# Reshaping a helical minibinder against a bacterial ferritin

The starting design was an 86-residue minibinder that laid two helices against a largely helical surface of a ferritin from Burkholderiales.

Target sequence: MSQEHGTQQHGTHQHGTQQHVIEPRESLNAQVLDMHRALTALADKVGALDTLNQRVEACTDPELKLVLASQRDTTRRQLAMLLEWTRRRDPKLDKELREALFKAGPIAAQYHYDENI

Starting design: DNLDDFSPFDGLGPAERNRAQMQDFLRVVQRLVNVAGDISDLVKKAEANGISTDDPDFQRQYQALKEERMRLMRRLHNLFFMLFFS

The predicted pose of the binder on its target:
């Protein structure tokens, strides 16, 4: 009887997707883990933003509505910071966005399809 | 009310359109988290099994996942600007 000794799904330690990543002891792949942390935090902010959008829309008290809208705007700002961090760590994405910005220019200056319609 | 003065994105059209775009944003970011997790799992599995990062099967899977991640991140950036800056 040859046991599956170290087989506790050997080489996996994985918990599939959408799991909280614990801090690694050593990181040959620290960049990969930091990106996962950033994207997980970004997903939390998007979820909070979606919730806040719904609460602002449903809220009937105008003063509370303003408070929730302020909270939404703060969450949006935090989301933007995470997006920028991810852009800075993806050189291919950075290059493509820089090329799009230079080629697109202001929408009105580059695409005039709505100008005379 | 003066929320329009502090919400430059209030011109995003009807509430249903905004909700649909937010759902799209949520779907894209959820897929991004899944792909990032798949990359982390792939790297952890290779490390645990002593597989070199130069291994051809590892590289094929890694590059495919990174390509998917990059396409999703581009879409995420576009959705973000569409929702909040246009």
């Amino acid at each position: 009887m040859s046991q599956e000794h170290g087989t506790q799904q050997h080489g996996t330690h994985q918990h599939g997707t959408q799991q909280h990543v614990i801090e690694p002891r050593e990181s040959l792949n620290a960049q990969v883990l930091d990106m996962h942390r950033a994207l997980t935090a970004l997903a939390d902010k998007v979820g909070a933003l979606d919730t806040l959008n719904q609460r602002v829309e449903a809220c009937t008290d105008p003063e509370l509505k303003l408070v929730l809208a302020s909270q939404r705007d703060t969450t949006r700002r935090q989301l933007a910071m995470l997006l920028e961090w991810t852009r800075r760590r993806d050189p291919k994405l950075d290059k493509e966005l820089r090329e799009a910005l230079f080629k697109a220019g202001p929408i009105a200056a580059q695409y005039h399809y709505d100008e005379n319609i | 009310d003066n929320l329009d003065d502090f919400s430059p994105f209030d011109g995003l059209g009807p509430a249903e359109r905004n909700r649909a775009q937010m759902q799209d944003f949520l779907r894209v970011v959820q897929r991004l988290v899944n792909v990032a997790g798949d990359i982390s799992d792939l790297v952890k599995k290779a490390e645990a099994n002593g597989i070199s990062t130069d291994d051809p099967d590892f590289q094929r899977q890694y590059q495919a996942l990174k390509e998917e991640r990059m396409r999703l991140m581009r879409r995420l950036h576009n959705l973000f600007f569409m929702l909040f800056f246009s």

All structures and binding outcomes here were computed rather than measured.

The binder's first helix ran from M22, beside target L49 and D50, to V43, beside target N29. Its second helix set M73, L76, H77 and F80 against a patch around target L83, while binder R74 formed a salt bridge with target E96.

Each mutant was built on, and compared with, the best design so far, called the incumbent. Replacements always refer to the binder.

## 1. L26K

For L26K, the model predicted improved binding. The leucine, on the first helix, had rested against target V46 and D50. Lysine kept both contacts and added a salt bridge to D50, plausibly because its long carbon chain could pack while its charged tip met the acid. The binder also shifted, bringing its F81 onto target L101, so the bridge may not have been the whole explanation. This mutant became the incumbent.

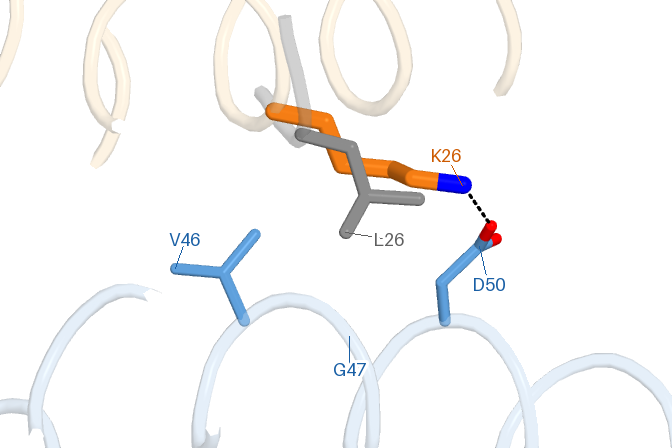
L26K beside target V46, G47 and D50, with the old side chain in gray, the new one in orange and target residues in blue. The close-ups each come from a single predicted structure, whose polar contacts are dashed; the text goes by what most predictions agree on, which may be fewer bonds.

## 2. L32M

L32M appeared highly detrimental to predicted binding. Both side chains lay against target L39, but nearby on the first helix, binder V29 lost contact with target L42. The longer, more flexible methionine may have disturbed the local fit, though the contacts hardly explained so large a drop. Leucine stayed.

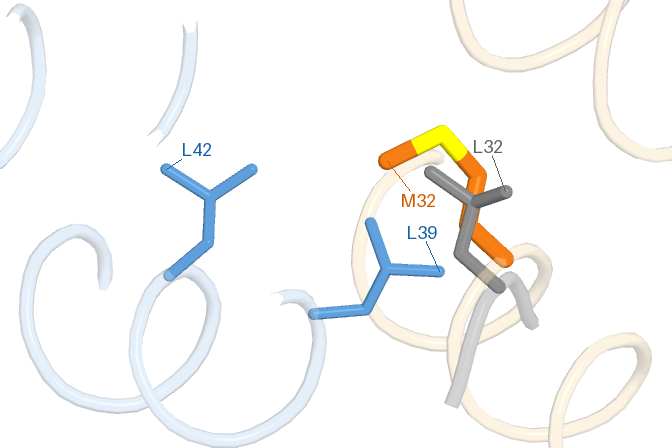
L32M with target L39 and L42.

## 3. F80V

In this binder, F80V reduced modelled binding. From the second helix, the phenylalanine ring had spanned target L79, A80 and L83, whereas valine reached only L83. Binder V29 also came away from target L42 and V46. Valine was probably too small to cover this nonpolar patch, and it was discarded.

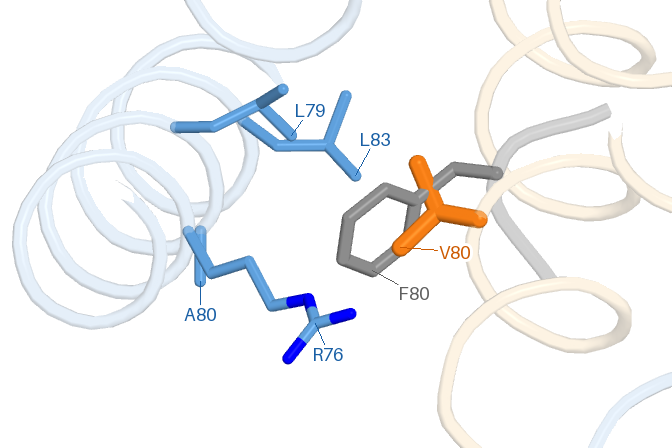
F80V with target R76, L79, A80 and L83.

## 4. V33T

With V33T, affinity was expected to fall sharply. Valine, midway along the first helix, had sat against target L39. Threonine only grazed that residue and target H36, T40 and A43. The two side chains are similar in shape, so the likely cost was putting a hydroxyl where a methyl group had suited the hydrophobic surface. The incumbent stood.

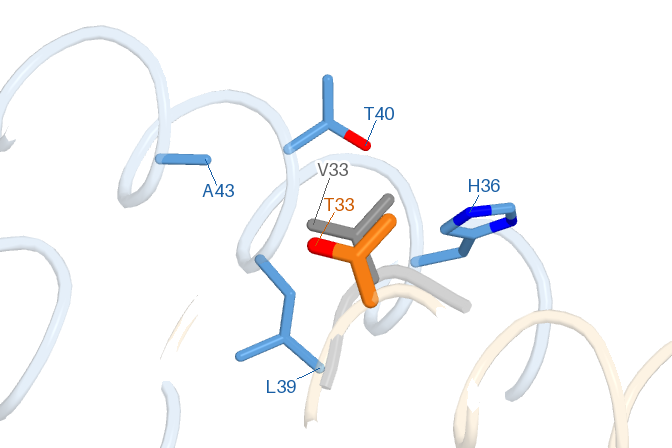
V33T among target H36, L39, T40 and A43.

## 5. N78I

Upon N78I, the complex was predicted to form more readily. Asparagine at this second-helix position had made no lasting contact with the target, while isoleucine settled against target A100. A nonpolar side chain probably extended the hydrophobic interface here, although a few contacts elsewhere also changed. N78I joined L26K in the incumbent.

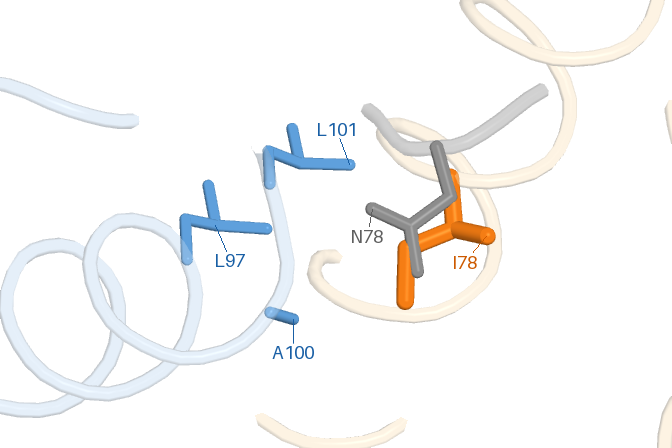
N78I with target L97, A100 and L101.

## 6. S40V

The model returned essentially unaltered binding for S40V. Serine, late in the first helix, had only brushed target V32 and L33. Valine nestled against both and against target H36. The extra packing looked chemically sensible but brought no clear advantage, so the incumbent was unchanged.

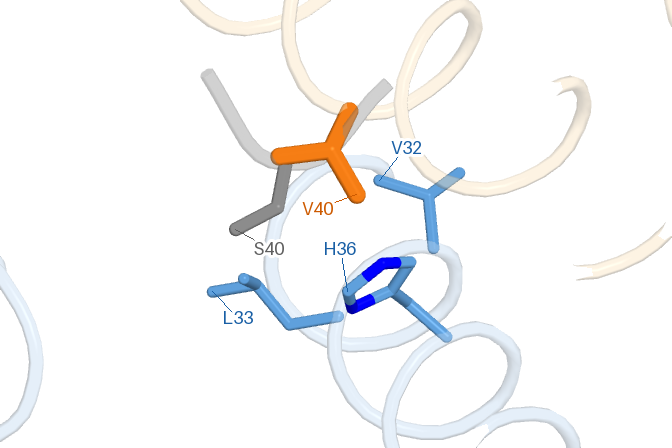
S40V with target V32, L33 and H36.

## 7. I39D

I39D looked harmful to binding in the prediction. Aspartate still touched target V32, as isoleucine had, but now offered a charge to a nonpolar partner. The cost of stripping water from that charge was a likely cause. On the other helix, binder H77 also lost its hydrogen bond to the backbone of target L83. Isoleucine was retained.

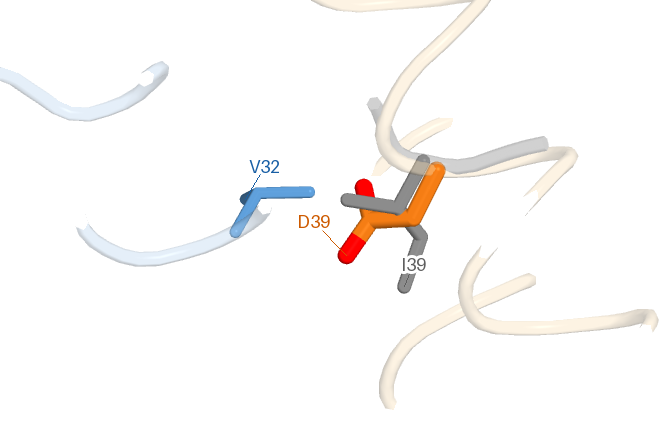
I39D beside target V32.

## 8. G37Y

In this design, G37Y lowered computed binding. Glycine on the first helix had only skimmed target H36, and the much larger tyrosine did no more. Some contacts were even gained elsewhere, including binder F9 against target Y111, so the contacts left the decline unexplained. The mutant was set aside.

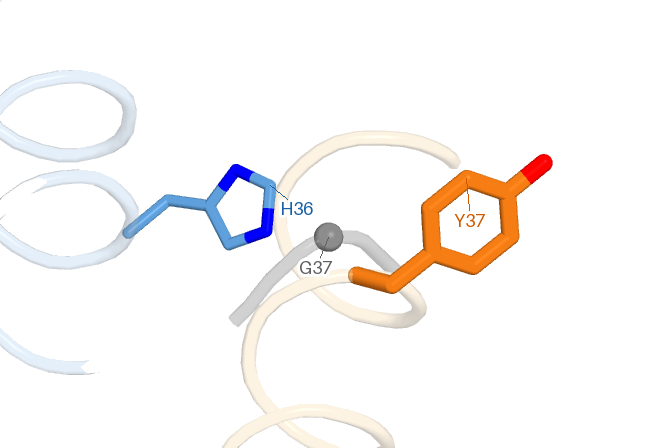
G37Y beside target H36.

## 9. F84Y

Given F84Y, predicted affinity stayed about where it was. Near the end of the second helix, either ring leaned on target L49 and R76. The added hydroxyl seemed to be tolerated without finding a useful partner, and the incumbent kept its phenylalanine.

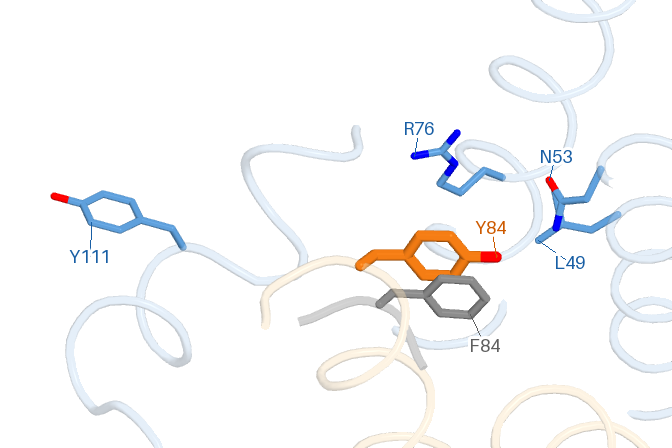
F84Y with target L49, N53, R76 and Y111.

## 10. I39Y, R74K, I78T and F81I

With I39Y, R74K, I78T and F81I together, the modelled complex formed far less readily. Binder Y39 still met target V32, and binder K74 preserved the salt bridge to target E96. However, T78 gave up the packing against target A100, I81 gave up that against target L101, and the binder moved on the target's surface. Losing this hydrophobic stretch was a plausible cause, but no single replacement could be blamed. None was kept.

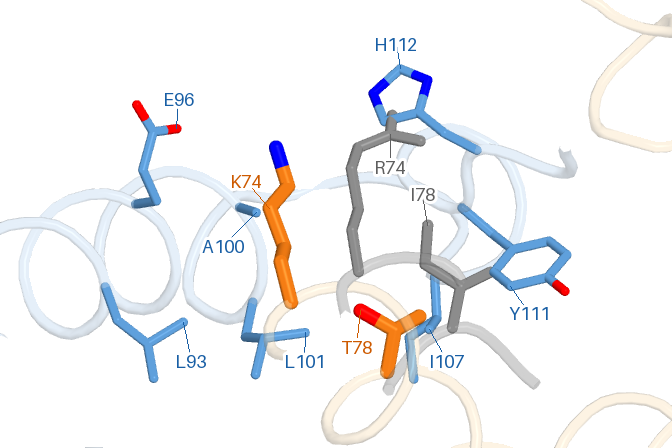
R74K and I78T with target residues including E96, A100, L101, I107 and Y111.

## 11. Y62F

For Y62F, the model indicated much the same binding. Both rings reached from the second helix to target L28, suggesting that the hydroxyl contributed little to that contact. Tyrosine remained.

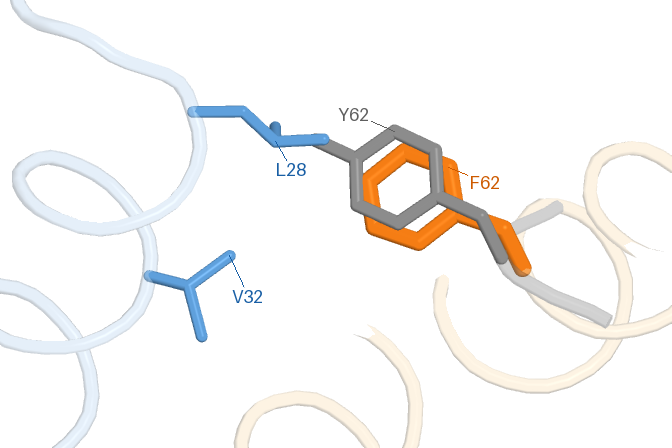
Y62F with target L28 and V32.

## 12. D10E, F25A, M73W and H77Y

The combination of D10E, F25A, M73W and H77Y appeared unfavorable for predicted binding. Binder position 10, in a loop, had no stable contact before or after. Alanine at 25 lost the ring's packing against target V46 and L79.

Tryptophan at 73 kept target T86 and L93 and added M35 and L39, while tyrosine at 77 gained a hydrogen bond to target T86. Between them, however, binder L76 lost hold of target L42 and L83. The larger rings may have crowded it out, although their effects were not isolated. The incumbent held.

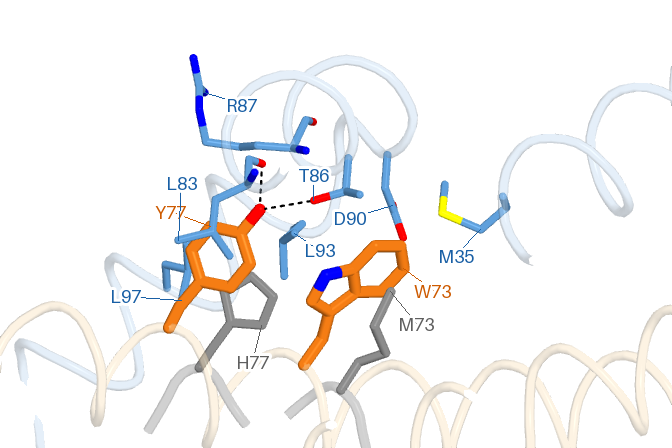
H77Y and M73W with target residues including M35, L83, T86, L93 and L97.

## 13. A36F, G37S, H77Y and F85M

In this binder, A36F, G37S, H77Y and F85M together greatly reduced predicted binding. Phenylalanine at 36 spread from target H36 onto M35 and L39, and tyrosine at 77 added hydrogen bonds to target T86 and the backbone of target R87. Serine at 37 remained marginal, while methionine at 85 lost a glancing contact with target I107.

The binder shifted, and its V29 left target V46. Added bulk may have unseated the helices. H77Y had now featured in two losing mutants, but never alone, so its role was uncertain. All four replacements were dropped.

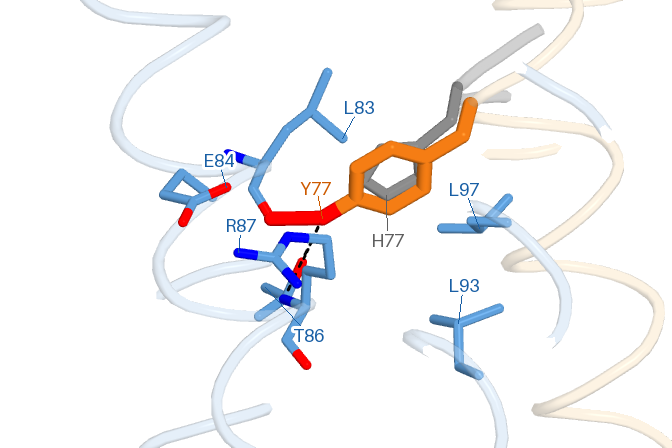
H77Y with target L83, E84, T86, R87, L93 and L97.

## 14. S52R

With S52R, affinity was expected to hold roughly steady. The serine, in a binder loop, had lightly touched target R25, and arginine found no consistent partner. This position seemed peripheral, and the replacement was not adopted.

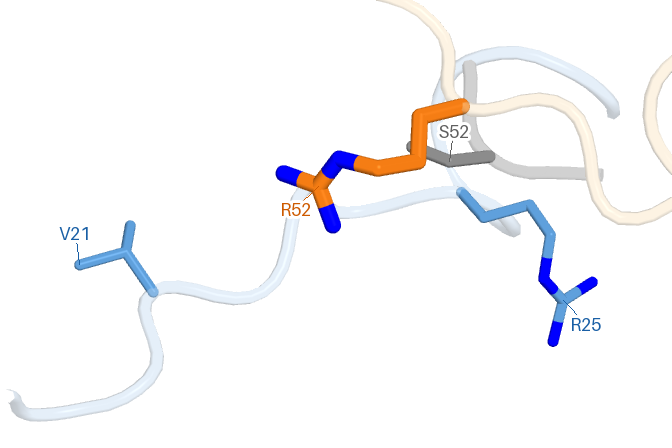
S52R with target V21 and R25.

## 15. F25A, L32A, S40V and K44Q

Upon F25A, L32A, S40V and K44Q, the complex formed more readily in the model. All four lay on the first helix. The alanines at 25 and 32 kept only faint contact with target V46 and L39, respectively. Valine at 40 again packed against target V32, L33 and H36, and glutamine at 44 made a hydrogen bond to target N29, where lysine had lacked a regular partner.

S40V alone had made little difference, and F25A had appeared in a losing set, so the credit belonged to the combination. Smaller side chains may have let the helix settle, which would also fit the poor showing of methionine at 32. This mutant became the incumbent.

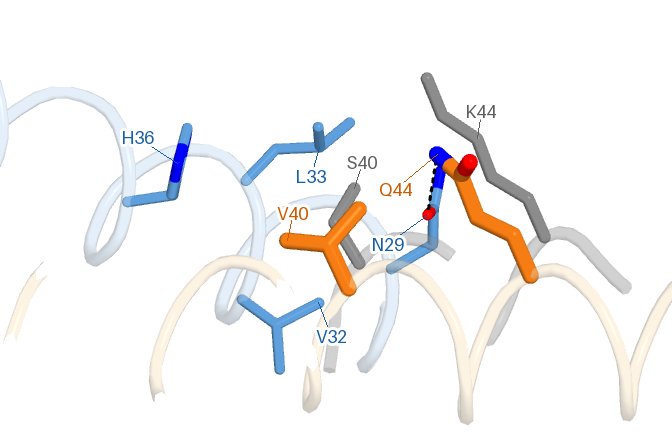
S40V and K44Q with target N29, V32, L33 and H36.

## 16. E67R

The model reported about the same binding for E67R. Glutamate on the second helix had formed a salt bridge with target K92, whereas arginine made no persistent contact. That bridge apparently contributed little, as is common for charge pairs exposed to water. The incumbent kept glutamate.

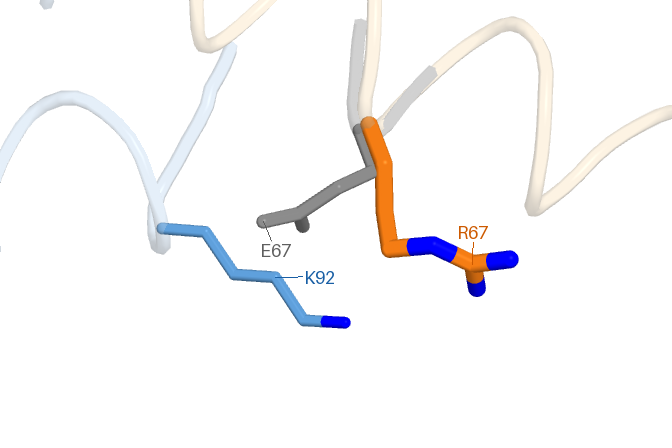
E67R beside target K92.

## What this ferritin wants from a binder

The best design overall was mutant 15, carrying F25A, L26K, L32A, S40V, K44Q and N78I. Its predicted binding was far better than that of the start, and its interface was modelled with confidence.

Final design: DNLDDFSPFDGLGPAERNRAQMQDAKRVVQRAVNVAGDIVDLVQKAEANGISTDDPDFQRQYQALKEERMRLMRRLHILFFMLFFS

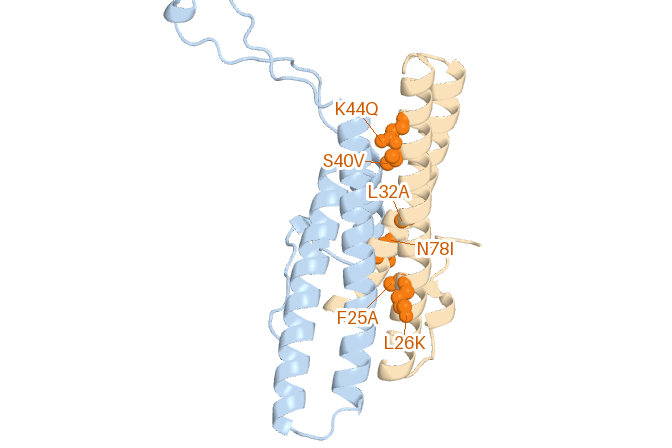
The final complex, with the target in pale blue, the binder in pale orange and side chains that differ from the start as orange spheres.

The predictions favored a hydrophobic face across both binder helices. On the first, V29 met target L42, A43 and V46, V33 met target L39, and I39 met target V32. On the second, a large ring at 80 covered target L79 and L83, with binder M73, L76, H77 and F81 packing nearby. Isoleucine was preferred to asparagine at 78, although its contact with target A100 was not a steady feature of the final model.

Among polar residues, the predictions favored lysine at binder position 26, opposite target D50. Glutamine at 44, facing target N29, was supported only as part of a set with valine at 40 and alanines at 25 and 32.

They argued against a hydroxyl at binder position 33, an acid at 39, a small side chain at 80, methionine at 32 and tyrosine at 37. Combinations that put larger rings at 36, 73 or 77 also fared poorly despite new contacts, suggesting that extra packing is useful only if the rest of the interface stays seated.